# Designing a nanobody against a DUF2577 family protein

A phenylalanine flanked by two leucines sits on a strand of the target, a DUF2577 family protein from Cellulosilyticum, with acidic residues close by in the sequence. The binder is a 117-residue nanobody. All structures and binding effects described here are computed, and nothing is measured.

Target sequence (possibly one domain of the protein): MINNPYNGILSIIKQQNNTSSPAVVIGKVISNNPLSVSIGELFLDREDLMVNENIKGFNQGDTLAMVPTSNKQKYIILCKVVNL

Starting nanobody: EVQLVESGGGLVQPGGSLRLSCAASGGTLGSSIVGWFRQAPGKEREFVAAIFPEVGSTAYADSVKGRFTISADNSKNTAYLQMNSLKPEDTAVYYCAKKGGSAVMDWGQGTLVTVSS

The two are predicted to dock like this:
């Protein structure tokens, strides 16, 4: 079979999205002013974050449920969470 | 491409002090978030401290608050971690890290700190 452009595009998409579904990730608030969050070994600051506008504030050590945008250049803070 | 080189690690007795340095080359530390992480044997790498140059603030893990101080000297393109009142639990490889682009970190190769009598 001579070159099929759809297979090339699919290969690129699979490499860029090496997960089968979006995953909720867990962030930790490392600073509340300025807001900064770590996800494992990544530092995220205000330019990387979008916040559920109903969250009224953050404290250092808060645990957050987050999802990345499709291009993974931003992370959306969905809510604060706690372990029971 | 920014390269980070840590220095200042070594063997120290409990209660002692060390100052770690993180020199940047091939780019500037600039206004980017700079921080320190550490990895003890058999554990995952954990956050230690960060400095936020845009607003001039700092943040620390609870386990090091009051004992460690992060700072930066832009004229020397270097960040520092002053570690006082060291404990055996502080034994780890310490890594300097700089926020690069979106969801990207630049890492040093690490410097070993051993706190032992």
């Amino acid at each position: 079979m001579i070159n099929n452009p759809y297979n090339g595009i699919l290969s690129i998409i699979k490499q860029q999205n090496n997960t089968s579904s979006p995953a909720v990730v867990i962030g930790k608030v490392i600073s509340n002013n300025p807001l900064s969050v770590s996800i494992g070994e990544l530092f995220l600051d205000r330019e990387d974050l979008m916040v559920n506008e109903n969250i009224k504030g953050f404290n250092q050590g808060d645990t957050l449920a987050m999802v990345p945008t499709s291009n993974k250049q931003k992370y959306i803070i969905l809510c604060k969470v706690v372990n029971l | 491409e920014v390269q980070l080189v840590e220095s200042g690690g070594g063997l120290v007795q409990p209660g002692g002090s060390l100052r770690l340095s993180c020199a940047a080359s091939g780019g500037t530390l600039g206004s980017s978030i700079v921080g320190w992480f550490r990895q003890a044997p058999g554990k995952e790498r954990e956050f230690v401290a960060a400095i936020f140059p845009e607003v001039g603030s700092t943040a620390y893990a609870d386990s090091v608050k009051g004992r460690f101080t992060i700072s930066a000297d832009n004229s020397k393109n270097t960040a520092y971690l002053q570690m006082n009142s060291l404990k055996p639990e502080d034994t780890a490889v310490y890594y300097c890290a700089k926020k690069g682009g979106s969801a990207v970190m630049d890492w040093g190769q690490g410097t070993l700190v051993t706190v032992s009598s």

Residues are numbered sequentially along each chain, without an antibody numbering scheme. Every substitution is in the binder, and each trial is compared with the parent sequence, meaning the best design so far. The starting nanobody has no reliably modelled position on the target.

## Positions in CDR2 and CDR3

### Trial 1: What does A50->W/K99->V do?

Neither A50 in CDR2 nor K99 in CDR3 has an assignable target partner.

Prediction: The pair is expected to reduce affinity and is dropped. Placement remains uncertain, so contacts offer no explanation, and neither substitution can be blamed alone.

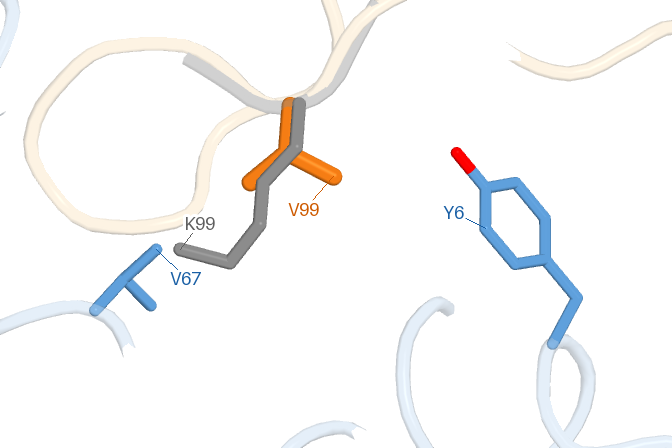
K99->V is shown near target Y6 and V67, with the old binder laid onto the new pose, the old side chain gray, the new one orange and target residues blue. The close-ups each come from a single predicted structure, whose polar contacts are dashed; the text follows the consensus of the predictions, so the two can differ.

### Trial 2: How does K99->Y fare?

An aromatic ring replaces the charged CDR3 lysine, whose partners are unknown.

Prediction: Predicted affinity decreases, and the lysine stays. Losing a positive charge may matter, but the modelled complex is too uncertain to say.

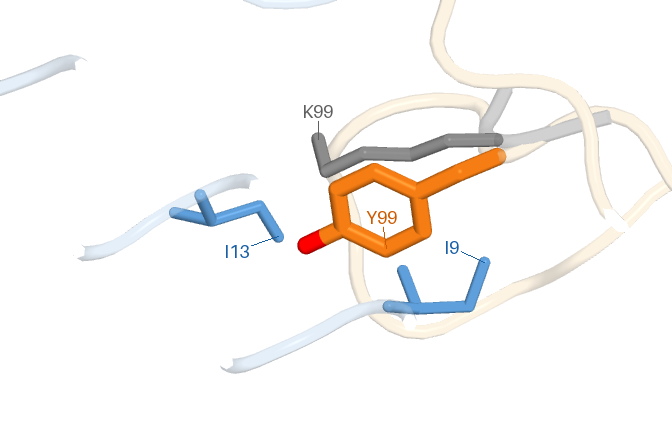
K99->Y appears with target I9 and I13, the old binder superimposed on the new pose.

### Trial 3: What follows from A97->G/K99->A?

Both substitutions shorten CDR3 side chains that have no established contacts.

Prediction: Together they are predicted to weaken binding and are set aside. No dependable arrangement emerges to show why, or which one matters.

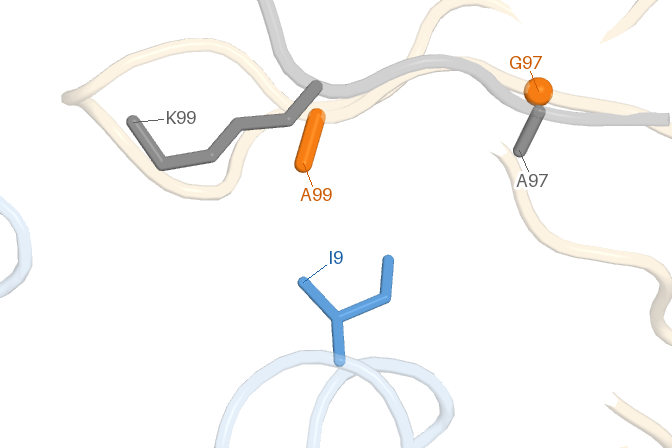
A97->G/K99->A appears with target I9, the old binder superimposed on the new pose.

### Trial 4: What is the effect of M105->Y?

The flexible CDR3 methionine, with no known partner, gives way to a stiffer, bulkier ring.

Prediction: Predicted affinity decreases, so methionine is retained. The binder's position is still unresolved, leaving the cause open.

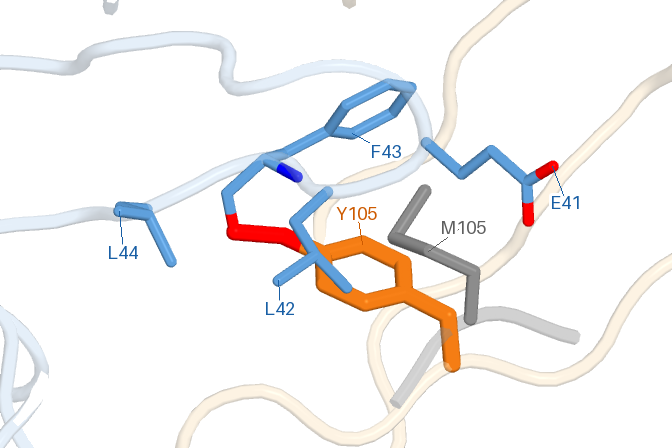
M105->Y is shown beside target E41, L42, F43 and L44.

### Trial 5: What does F52->N/K99->Y do?

A CDR2 phenylalanine becomes a small polar residue while the CDR3 lysine becomes aromatic. Neither original residue has reliable contacts.

Prediction: The combination is expected to reduce affinity and is discarded. It too lacks a trustworthy placement that could explain the result.

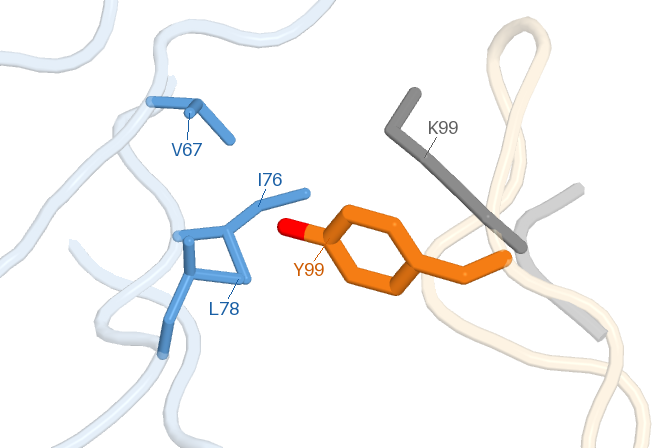
K99->Y appears with target V67, I76 and L78, the old binder superimposed on the new pose.

### Trial 6: How does F52->N fare alone?

The same CDR2 phenylalanine, with no assignable partner, is replaced while binder K99 remains.

Prediction: Predicted affinity increases greatly, and this becomes the parent sequence. The binder now has a well-defined position, with N52 lying against target S31 and hydrogen bonding to target S31 and S36. An amide can pair with these hydroxyls as a phenyl ring cannot, which probably helps settle CDR2. Trial 5 differs only by K99->Y, suggesting that the benefit also depends on position 99.

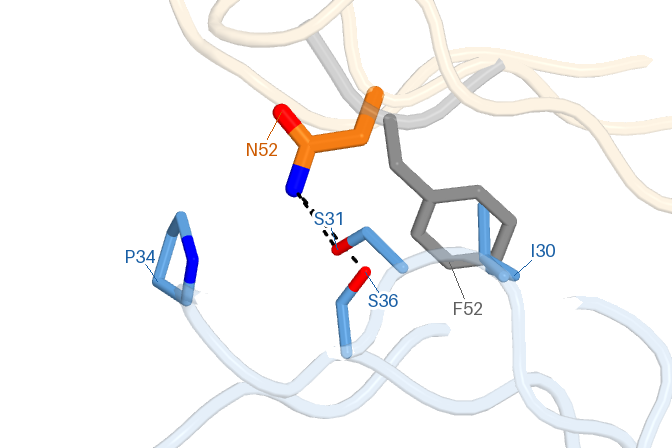
F52->N appears with target I30, S31, P34 and S36, the old binder superimposed on the new pose.

## Along the target's strands

### Trial 7: What comes of A97->V?

Binder A97, at the base of CDR3, only grazes target F43.

Prediction: The substitution is predicted to weaken binding and is not kept. Valine rests more fully against the ring, but binder F47 loses target S38, binder A59 loses target K28, and binder T58 gives up a hydrogen bond to target Q60. The added bulk may nudge the binder out of register.

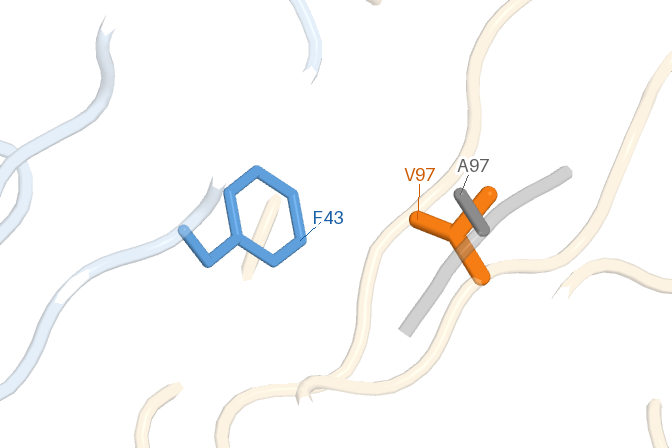
A97->V is shown beside target F43.

### Trial 8: What does P53->V do?

Binder P53, in CDR2, makes no consistent contact with the target.

Prediction: Valine is expected to enhance affinity and joins the parent sequence. It makes no consistent contact either, but binder S57 gains a hydrogen bond to the backbone of target I30. Removing proline's backbone constraint may let the loop fit the strand better.

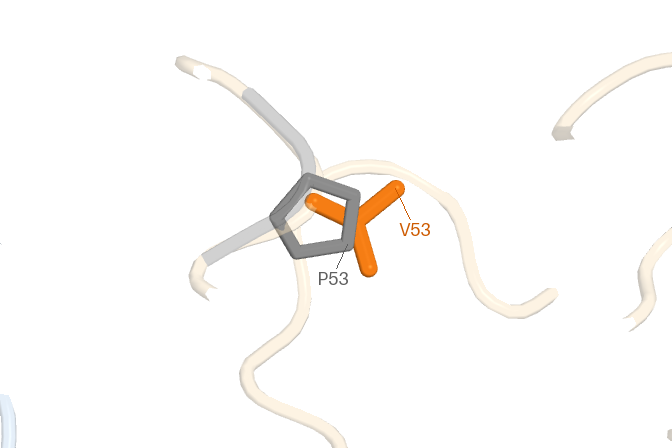
P53->V is shown with no target residue close enough to draw.

### Trial 9: What is the effect of T58->L?

Binder T58, in CDR2, hydrogen bonds to target Q60 through both its backbone and its side chain.

Prediction: Predicted affinity decreases sharply, so threonine stays. Leucine keeps the backbone bond but has no hydroxyl for the other, and binder S57 loses its bond to target I30. The threonine probably helps anchor this stretch of CDR2.

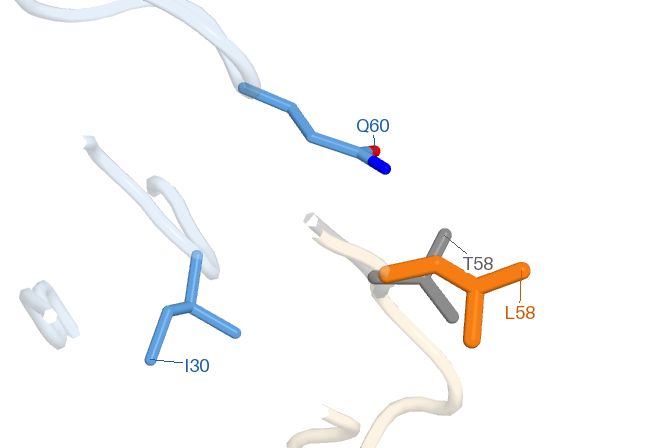
T58->L is shown beside target I30 and Q60.

### Trial 10: How does A50->S fare?

The methyl group of binder A50 nestles against target I30 and F43.

Prediction: Serine is expected to reduce affinity and is dropped. It still meets target F43 but not I30. Binder V55 gains contact with target P34, while binder N52 loses its hold on target S31 and binder F47 leaves target S38. A hydroxyl seems poorly suited to this nonpolar spot.

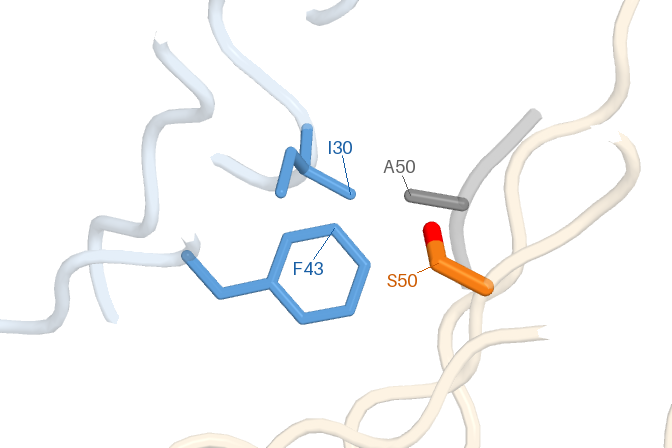
A50->S is shown beside target I30 and F43.

## CDR3 and the target's acidic patch

### Trial 11: What follows from K99->H?

Binder K99 lies along target F43, L44 and D45, forming salt bridges with D45 and the helical residues E47 and D48.

Prediction: Histidine is predicted to weaken binding, and lysine remains. It touches target F43 and D45 and hydrogen bonds to D48, but the salt bridges disappear. Binder I33 gains contact with target D45, while binder S57 loses its bond to target I30. A long, positive side chain likely suits these acids best, consistent with the less certain trials that put valine, tyrosine or alanine here.

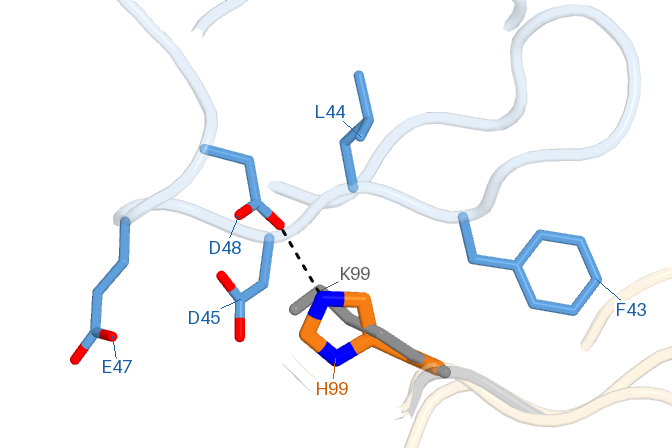
K99->H is shown beside target F43, L44, D45, E47 and D48.

### Trial 12: What does K98->R do?

Binder K98 makes only glancing contact with target F43.

Prediction: Predicted affinity is about the same, and the parent sequence stands. Arginine preserves both the charge and the marginal contact, which may be why little changes.

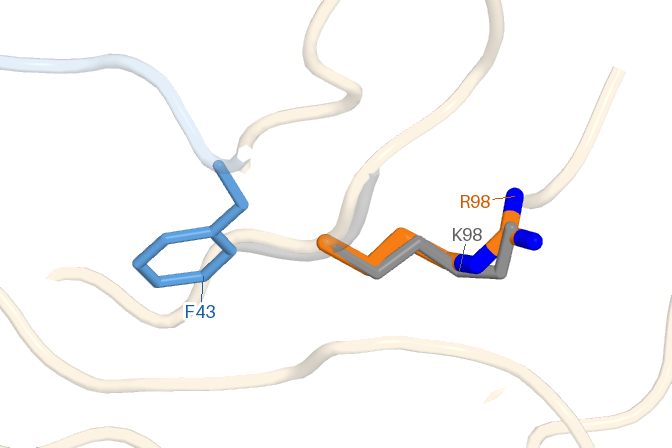
K98->R is shown beside target F43.

### Trial 13: What comes of L29->I/A103->L?

Binder L29, in CDR1, has no persistent target partner. Binder A103, in CDR3, hydrogen bonds through its backbone to target D48.

Prediction: Predicted affinity increases, and both substitutions enter the parent sequence. Binder I29 also lacks a partner, while L103 keeps the backbone bond and settles against target D48, Q73 and Y75. Binder K99 loses its salt bridge to target D45. The added packing could explain the gain, but neither substitution is tested alone.

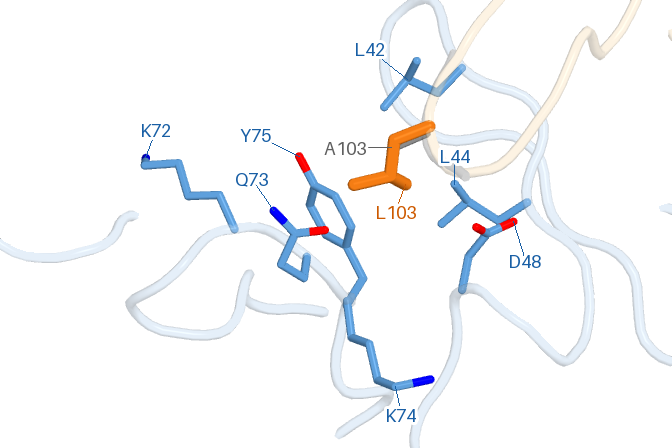
A103->L is shown beside target L42, L44, D48, K72, Q73, K74 and Y75.

## Positions in CDR1 and CDR3

### Trial 14: How does G30->R fare?

Binder G30, in CDR1, has no regular contact with the target.

Prediction: Affinity is expected to stay roughly level, and glycine is kept. Arginine finds no partner, which probably explains the indifference, although binder S102 loses its backbone hydrogen bond to target E47.

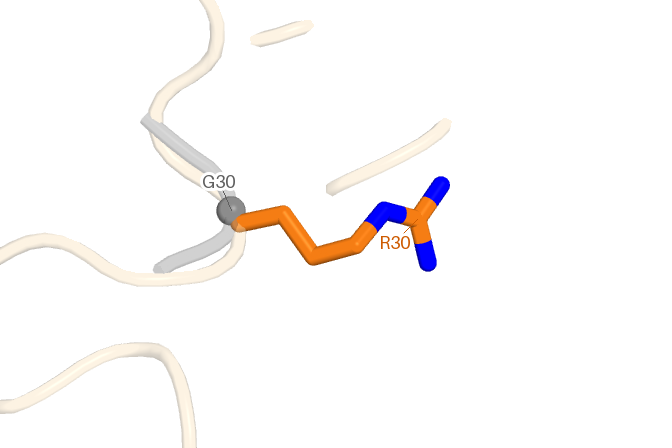
G30->R is shown with no target residue close enough to draw.

### Trial 15: What is the effect of G35->A?

Binder G35, at the end of CDR1, just brushes target F43.

Prediction: Alanine is expected to reduce affinity substantially and is discarded. Its methyl presses against the ring, and the surrounding contacts shift. Binder F47 trades target S38 for I30, binder A59 gains target Q60, binder I33 loses target S36, and binder A50 loses target I30. Glycine probably leaves room that the ring needs.

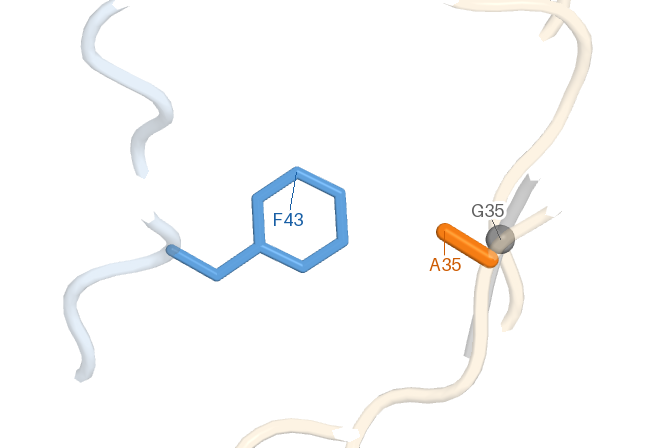
G35->A is shown beside target F43.

### Trial 16: What does S31->N do?

The binder's own S31, in CDR1, makes no lasting target contact.

Prediction: Predicted affinity is essentially unchanged, so serine stays. Asparagine does not engage the target either, and this position appears to lie outside the interface.

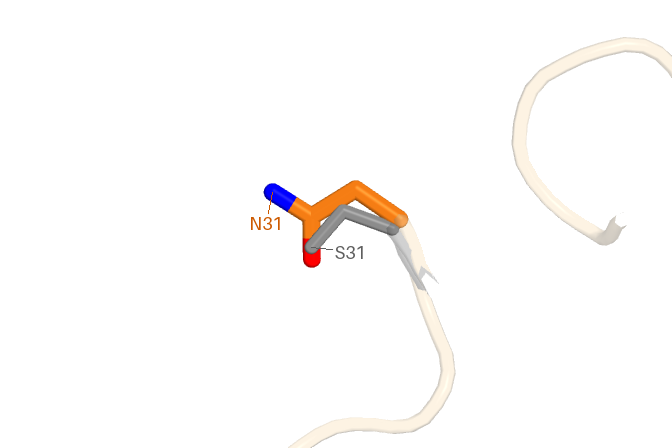
Binder S31->N is shown with no target residue close enough to draw.

### Trial 17: What follows from L103->Q?

Binder L103 rests against target D48, Q73 and Y75, with a backbone hydrogen bond to D48.

Prediction: Binding is predicted to be about equally strong, and leucine is retained. Glutamine keeps the backbone bond and the contact with target Y75, and hydrogen bonds to the backbone of target K72 and Q73. These polar interactions may offset the lost packing.

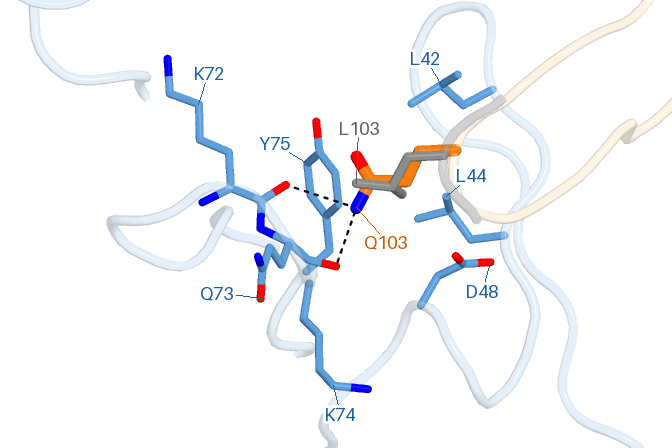
L103->Q is shown beside target L42, L44, D48, K72, Q73, K74 and Y75.

## The interface as a whole

The best design, from trial 13, carries L29->I/F52->N/P53->V/A103->L. Its predicted affinity is far higher than that of the starting nanobody, and its interface is modelled with confidence.

Final nanobody: EVQLVESGGGLVQPGGSLRLSCAASGGTIGSSIVGWFRQAPGKEREFVAAINVEVGSTAYADSVKGRFTISADNSKNTAYLQMNSLKPEDTAVYYCAKKGGSLVMDWGQGTLVTVSS

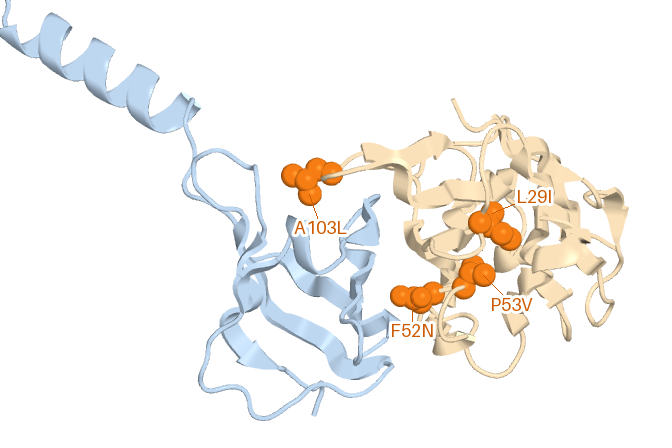
The whole final complex shows the target in pale blue, the binder in pale orange and the side chains that differ from the start as orange spheres.

The predictions favor a roomy, largely nonpolar cradle for target F43, formed by binder I33, F37, F47, A50, K99 and M105. They favor keeping glycine at binder position 35 and alanine at 50 and 97.

In CDR2, they favor asparagine at 52 for target S31 and S36, threonine at 58 for target Q60, and valine over proline at 53. In CDR3, they favor lysine at 99 for target E47 and D48, while leucine and glutamine serve about equally at 103, beside target Y75. Framework salt bridges from binder R45 to target E41 and from binder D62 to target K28 round out the modelled interface, though no trial tests them.

The changes to avoid, by these predictions, are extra bulk against target F43, a hydroxyl at binder position 50, and loss of the hydroxyl at 58 or the positive charge at 99.